Scientist: This site on Type II secretion system protein I from Serratia marcescens offers a strand with polar backbone groups among largely hydrophobic side chains. How can a nanobody satisfy the former while covering the latter?

The target sequence is MRSLSAIEAKTVALWVADNQLTLLQLDPRPPTLAWHSGTTVMAGETWHWRYRGRETSDAGMRAIAIEVRRDPQDRNALVEMLTYRALP

The starting nanobody is QVQLQESGGGLVQAGGSLRLSCAASGTIVSINSMGWYRQAPGKERELVAGILPRGITYYADSVKGRFTISRDNAKNTVYLQMNSLKPEDTAVYYCAVMPRGVLYLGGLADYWGQGTQVTVSS

A model of the two together, with the target as the first chain:
């Protein structure tokens, strides 16, 4: 059984990722293939995120990869996910 | 209640092939994001292959070109064809369900199977 603090941190990191993906879906331009990074304050802590577009096997679809870390120097993201959107 | 049952694991020599199956109940594999994860001893679970409702696939770099994910909607079953197996592919393989349109690359999923052991000998 993992500690509640580890579960809570992953939960908040998921909220940070969802928030960034929502903002990206509001932008009519798909993200480029380059990494873009920033921070978000949530639940009293500063969370470090980065995202990029990734090509998929479907030319009409673009993936958005996002990573969220509590410490920007961590090698492994606390949350790493892909979501998908249609290209215009 | 979602249930996922993996099968097809076993012992195989390096360079060999295995086909894993994941029979699902309580969910429909054609409308959810489905994935195969693996966990080697002492390591975290990682996504090795994923498939989205519209058939878009994802593969981890370590397995790209060797593994193929597919599904049979009539049998409500997801497959992982593993070719050119290497000892580093040795792990417990898990089938997982994720929200539509999403693949978690780490060990986060809505539902997991119990896992099937794959052991690749040199």

Colleague: Every structure and every effect on binding discussed here is predicted by computation, not measured. Initially, the binder's CDR3 loop pairs with that strand: G101, L103 and L105 form backbone hydrogen bonds with target Y84, L82 and E80, respectively. CDR2 rests alongside. Each candidate carries substitutions in the incumbent, meaning the best binder so far, and they carry forward only if it scores above that design.

Scientist: What happens with L52T and L103I? Both leucines, in CDR2 and CDR3 respectively, lie against target Y84, and L103 also touches target L82.

Colleague: The candidate scores below the starting design and has no reliable pose. Both new side chains branch close to the backbone, and threonine is also shorter and more polar, so either might cover target Y84 less well.

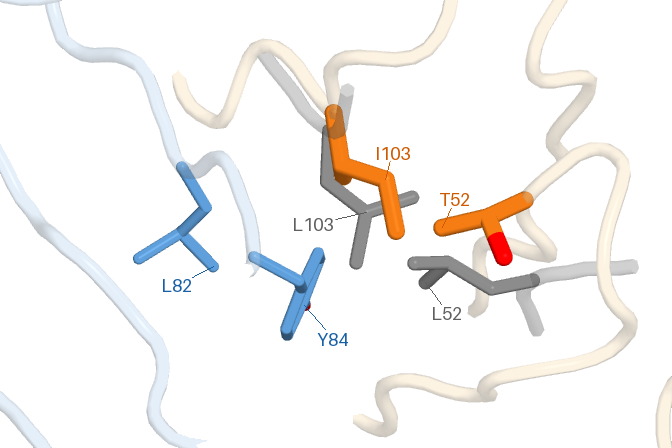
Binder L103I and L52T are shown near target L82 and Y84, with old side chains gray, new ones orange and target residues blue. The close-ups each come from a single predicted structure, whose polar contacts are dashed; the description keeps to bonds found in a majority of the models.

Scientist: How about L103V with Y104R? In CDR3, L103 meets target L82 and Y84, while Y104 rests on target M81.

Colleague: Predicted affinity is lower. The binder's placement is uncertain, but valine has less reach than leucine, and charged arginine may suit methionine less well than an aromatic ring does.

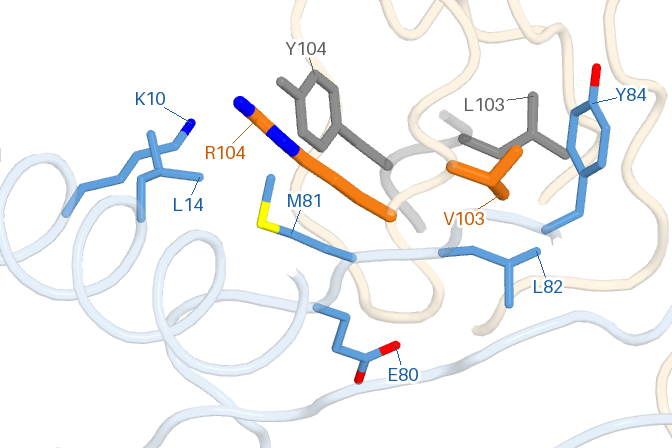
Binder Y104R and L103V appear with target K10, L14, E80, M81, L82 and Y84.

Scientist: Binder Y58, in CDR2, touches target L82, and the backbone of binder G101 bonds to target T83 and Y84. What do Y58H and G101P do?

Colleague: They score about level with the incumbent, which stays. Histidine still touches target L82. Proline keeps the bond to target T83 but loses the one to Y84, consistent with its lack of an amide hydrogen. A new salt bridge between binder R100 and target D18 may compensate.

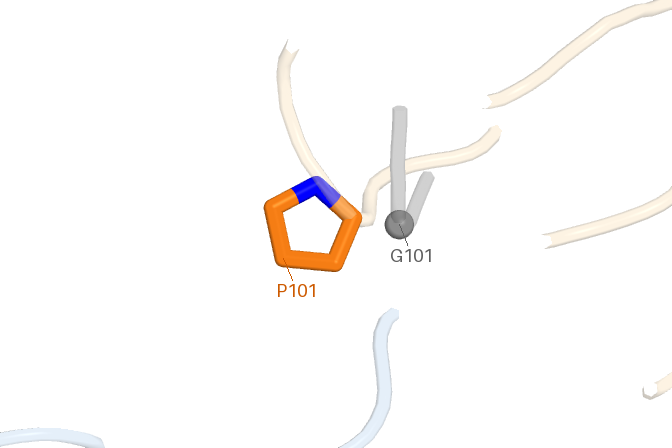
Binder G101P is shown with no target residue close enough to draw.

Scientist: And I56T with G101I? That glycine bonds to the strand, while I56 in CDR2 contacts target T56, D58, M61 and Y84.

Colleague: This candidate is less likely to bind, by the model, and its contacts are unresolved. Threonine may supply too little hydrophobic surface, or branched isoleucine may fit poorly beside the strand.

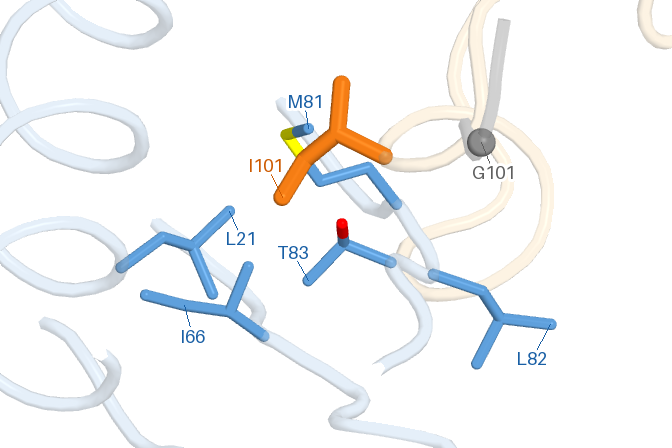
Binder G101I, laid onto the earlier design's pose, appears with target L21, I66, M81, L82 and T83.

Scientist: What about Y58F and L108E? The tyrosine sits against target L82, and the CDR3 leucine against L14 in the target's helix.

Colleague: Together they are predicted to weaken binding. No dependable pose emerges. Placing a charge beside a hydrophobic helix residue could be costly, though losing the tyrosine hydroxyl might also matter.

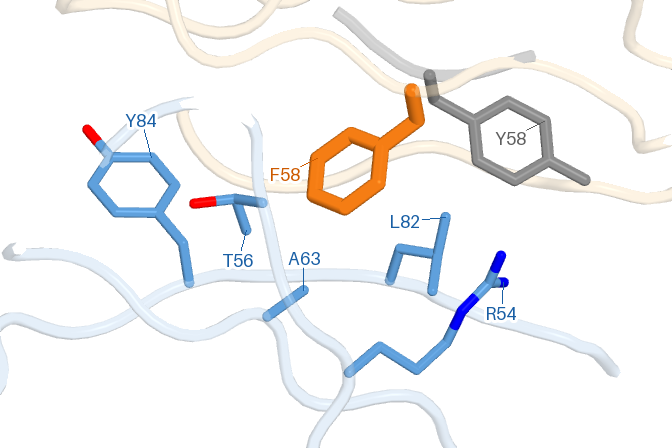
Binder Y58F is shown with target R54, T56, A63, L82 and Y84.

Scientist: Binder S33, in CDR1, has no lasting contact, and G106, in CDR3, only grazes target E80. How do S33A and G106N fare?

Colleague: Predicted affinity is essentially unchanged, so neither is kept. Binder A33 still has no steady partner, while N106 bonds to the backbone of target L78 and E80 and touches V79. Binder R100 also forms a salt bridge with target D18. These added contacts leave the tie unexplained.

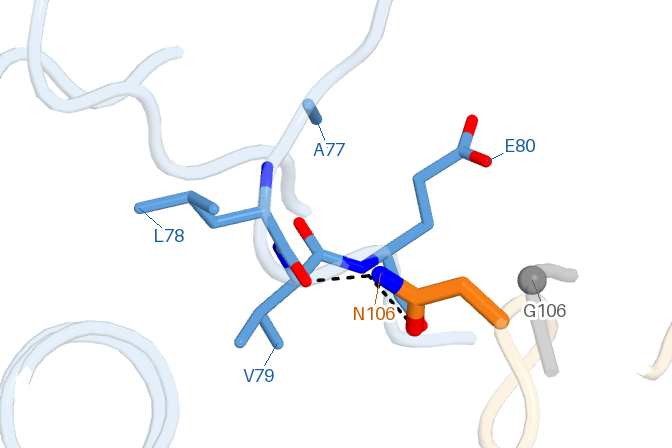
Binder G106N appears beside target A77, L78, V79 and E80.

Scientist: Suppose G106N comes with I56L instead. The glycine skims target E80, and the isoleucine meets target T56, D58, M61 and Y84.

Colleague: That pair scores above the starting design and becomes the incumbent. Binder N106 bonds to the backbone of target A77, L78 and E80 and rests against V79 and E80. Binder L56 keeps only target T56 and Y84, and binder L103 loses its packing against target L82. The asparagine amide plausibly extends the pairing along the strand, but given the earlier tie, it cannot take the credit alone.

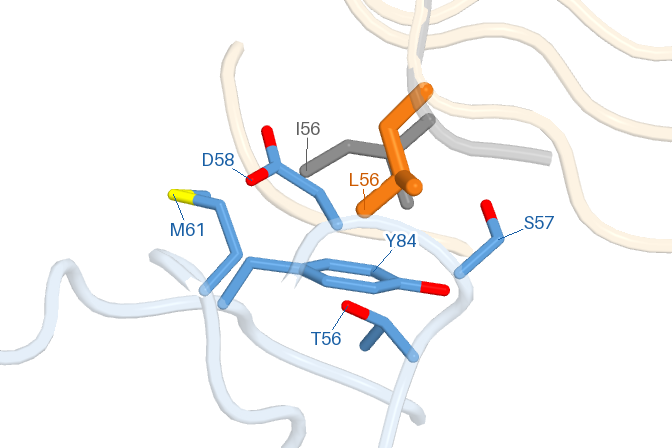
Binder I56L is shown with target T56, S57, D58, M61 and Y84.

Scientist: From there, what do R100G and N106G do? In CDR3, R100 has no steady partner, while N106 bonds to target A77, L78 and E80.

Colleague: Binding is predicted to weaken. Binder G100 makes no lasting contact, and G106 merely brushes target E80. The lost hydrogen bonds are a likely reason, although adding glycines could also loosen the loop.

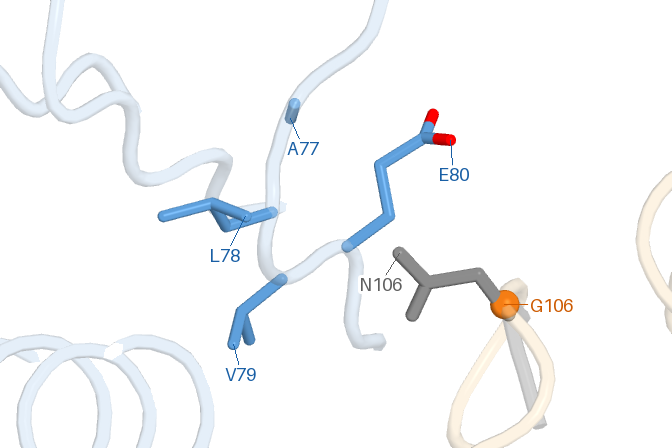
Binder N106G appears with target A77, L78, V79 and E80.

Scientist: Consider L103V with N106F. The leucine pairs with target L82 and touches Y84, and the asparagine bonds to the backbone around target L78.

Colleague: Predicted affinity is far lower, with no trustworthy pose. Phenylalanine cannot make the amide's hydrogen bonds, and valine may fall short of target Y84, so both ends of the pairing could suffer.

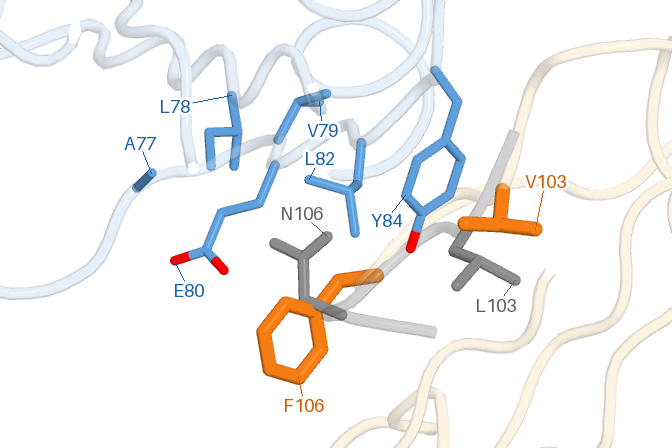
Binder N106F and L103V are shown with target A77, L78, V79, E80, L82 and Y84.

Scientist: In CDR2, L52 contacts target Y84 and Y58 contacts target L82. What comes of L52N and Y58W?

Colleague: The candidate scores far below the incumbent and cannot be placed reliably. Asparagine may be too polar for that aromatic neighbor, or tryptophan too bulky for the space beside target L82.

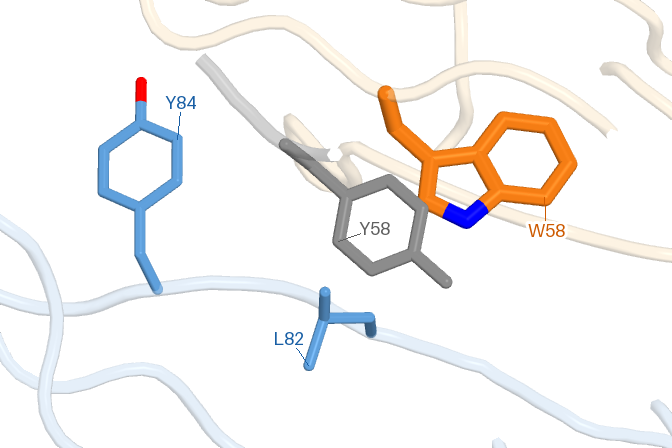
Binder Y58W appears near target L82 and Y84.

Scientist: How about L56Q and Y104W, where the leucine lies against target T56 and Y84 and the tyrosine against target M81?

Colleague: By the model, this binder is much less likely to bind. Without a settled pose, I can only infer that glutamine brings an unsatisfied polar group into the interface, or that the larger ring fits poorly against methionine.

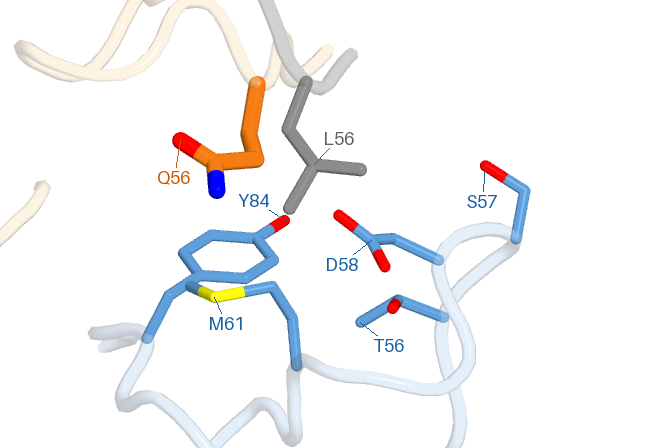
Binder L56Q is shown with target T56, S57, D58, M61 and Y84.

Scientist: What if Y58H accompanies G101W? The tyrosine touches target L82, and the glycine holds target T83 and Y84 through its backbone.

Colleague: Predicted affinity is higher, and both substitutions join the incumbent. Histidine keeps the contact with target L82. Tryptophan preserves the backbone bonds while laying its ring against target M61 and Y84. Covering hydrophobic surface without sacrificing strand pairing may be the advantage. That fits the tie when Y58H comes with proline, although that candidate has a different background.

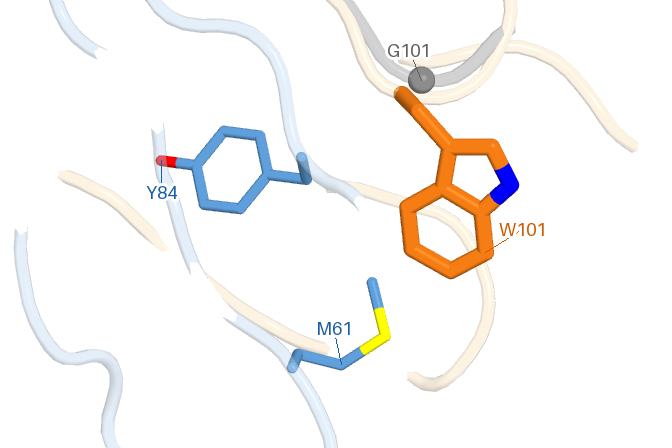
Binder G101W appears with target M61 and Y84.

Scientist: Binder L52 leans on target Y84, while binder L105 pairs with target E80 and touches E80 and L82. What about L52A and L105F?

Colleague: They are predicted to weaken binding greatly, and the arrangement of the complex is uncertain. Alanine could leave a gap beside target Y84, while a rigid phenyl ring could crowd the paired backbones.

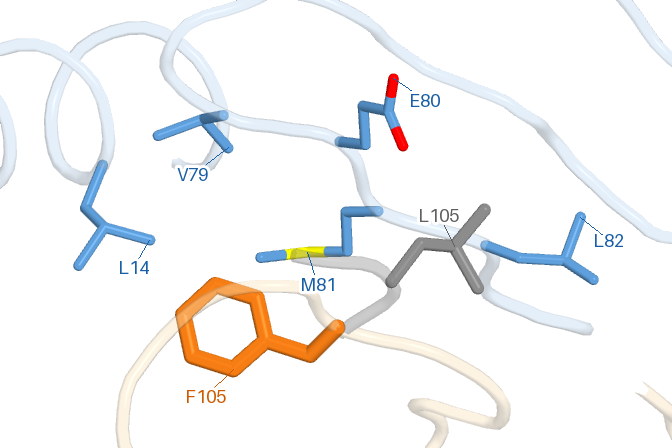
Binder L105F is shown with target L14, V79, E80, M81 and L82.

Scientist: And N106S with L108N? The asparagine bonds to target A77, L78 and E80, while the leucine now only brushes target L14 and V79.

Colleague: This pair scores far below the incumbent. Binder S106 bonds to target K10 and E80, but the links to A77, L78 and V79 disappear. Binder N108 finds no steady partner, and binder E44 gains a salt bridge with target K10. Serine may be too short to reach the target loop, and losing leucine's hydrophobic surface may add to the cost.

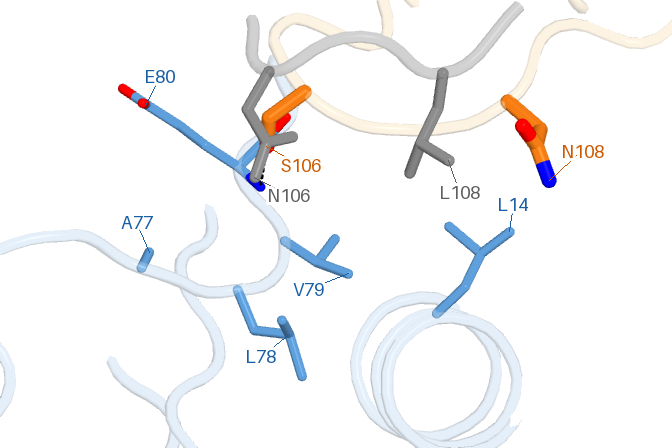
Binder N106S and L108N appear with target L14, A77, L78, V79 and E80.

Scientist: What follows from L56G and V102Y? Binder L56 contacts target T56 and Y84, and V102 in CDR3 lightly touches target M81, L82 and T83.

Colleague: Binding becomes far less likely, by the model, with no credible pose. Glycine removes the side chain covering that patch, and tyrosine may need more room than the strand allows.

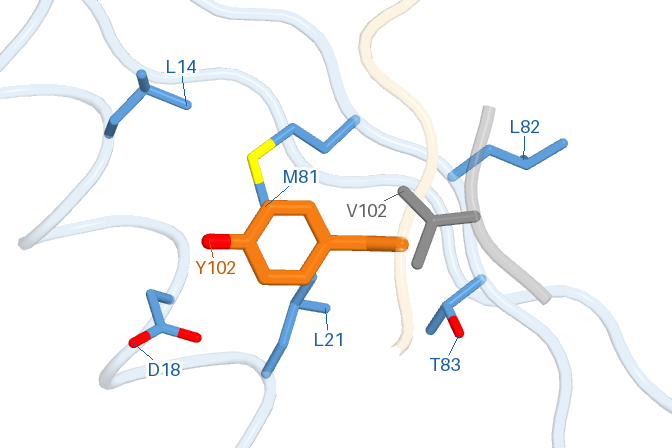
Binder V102Y is shown with target L14, D18, L21, M81, L82 and T83.

Scientist: Take R54P and H58S, both in CDR2. The arginine grazes target M61, and the histidine rests on target L82.

Colleague: Predicted affinity is much lower. Binder P54 has no steady contact, and S58 scarcely reaches target L82 and Y84. Binder W101 stops packing against target Y84, although binder L103 and L108 gain contacts with target L82 and K10, respectively. A smaller side chain or a proline-constrained loop may shift how the neighboring residues fit.

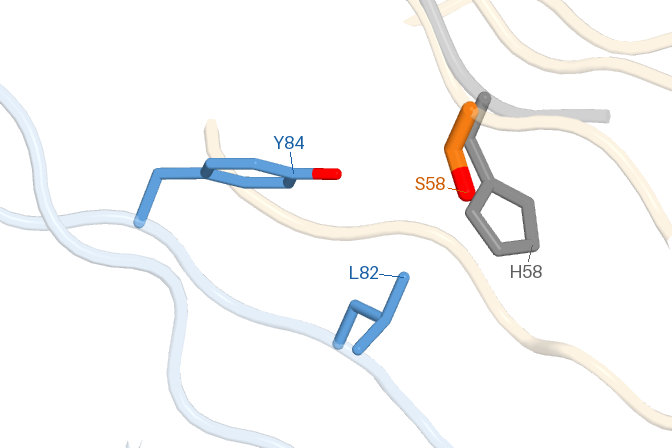
Binder H58S appears beside target L82 and Y84.

Scientist: Both binder L52 and L56 touch target Y84, and L56 also meets target T56. How do L52F and L56I compare?

Colleague: They score far below the incumbent. Binder F52 contacts target T83 and Y84, binder I56 contacts target M61 and Y84, and binder V102 gains target M81. However, binder W101 and L103 both lose their packing against target Y84. The altered CDR2 seems to engage that ring at the expense of CDR3.

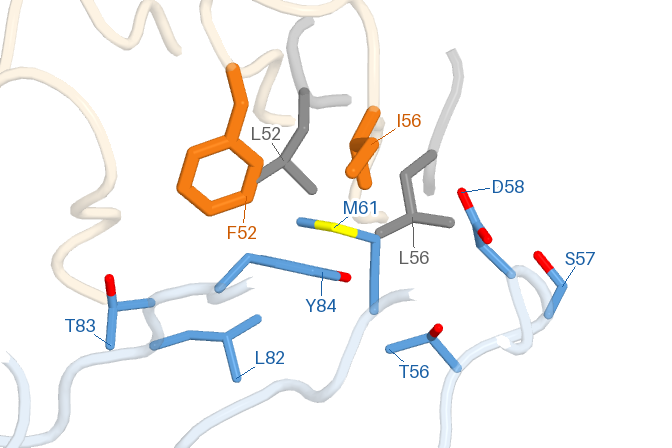
Binder L56I and L52F are shown with target T56, S57, D58, M61, L82, T83 and Y84.

Scientist: What about I28T in CDR1 and G107D in CDR3? Neither original residue has a steady target contact.

Colleague: The pair is predicted to strengthen binding and is carried forward. Binder T28 still has no lasting contact, D107 just reaches target K10, and binder L108 now lies against that lysine. Aspartate may offer some charge attraction or settle the loop, while threonine may better suit an exposed position. The small contact changes cannot separate these possibilities.

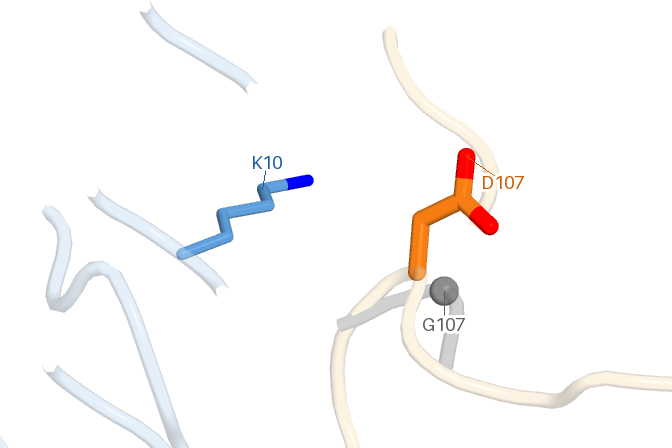
Binder G107D appears with target K10.

Scientist: How do L103V and Y104F fare? The leucine pairs with target L82 and touches Y84, and the tyrosine lies on target M81.

Colleague: Predicted affinity is far lower, and no pose is dependable. Every candidate containing L103V scores below its incumbent, which suggests that leucine's reach matters. That substitution never appears alone, however, so the missing tyrosine hydroxyl could contribute here.

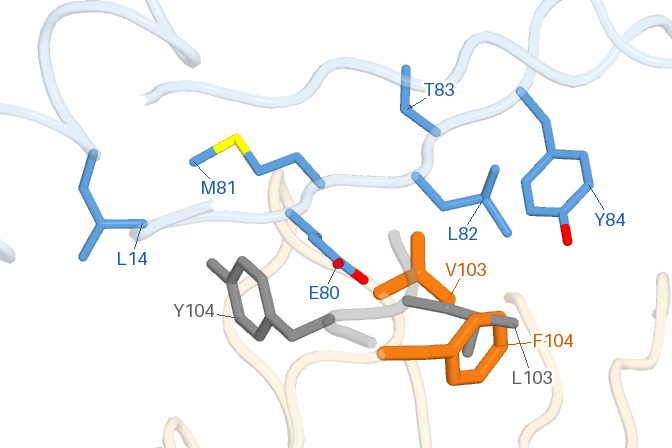
Binder L103V and Y104F are shown with target L14, E80, M81, L82, T83 and Y84.

Scientist: Which design comes out best overall?

Colleague: The one carrying I28T, I56L, Y58H, G101W, G106N and G107D. It scores far above the start, and its interface is predicted with confidence.

Its sequence is QVQLQESGGGLVQAGGSLRLSCAASGTTVSINSMGWYRQAPGKERELVAGILPRGLTHYADSVKGRFTISRDNAKNTVYLQMNSLKPEDTAVYYCAVMPRWVLYLNDLADYWGQGTQVTVSS

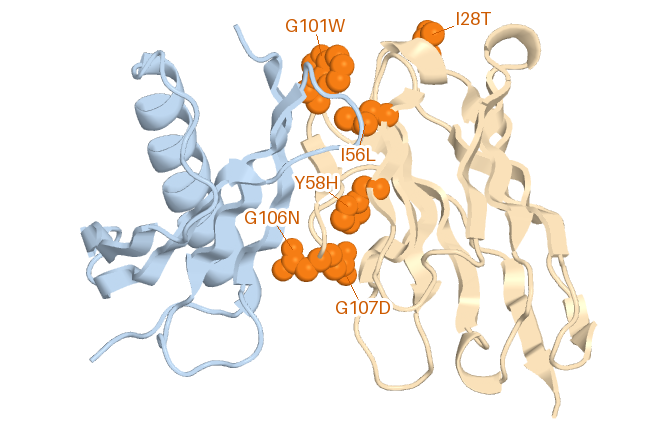
The whole final complex is shown with the target pale blue, the binder pale orange and side chains that differ from the start as orange spheres.

Scientist: So what does this target want from a binder?

Colleague: The predictions favor a CDR3 whose backbone pairs with target Y84, L82 and E80 through binder positions 101, 103 and 105, extended by an asparagine at 106 that bonds to the target backbone. They favor surrounding target Y84 with binder leucines at 52, 56 and 103 and a tryptophan at 101, which also covers target M61. On the binder, a modest ring at 58 suits target L82, tyrosine at 104 suits target M81, and leucine at 105 touches both. An aspartate at binder 107 and leucine at 108 may suit the region around target K10.

The predictions disfavor candidates that shorten those leucines, make them polar or turn them aromatic, along with those that replace binder Y104 or N106. Since the substitutions come in pairs, each preference remains an inference. The favored pattern is to add contacts while preserving both the strand pairing and the close fit around target Y84.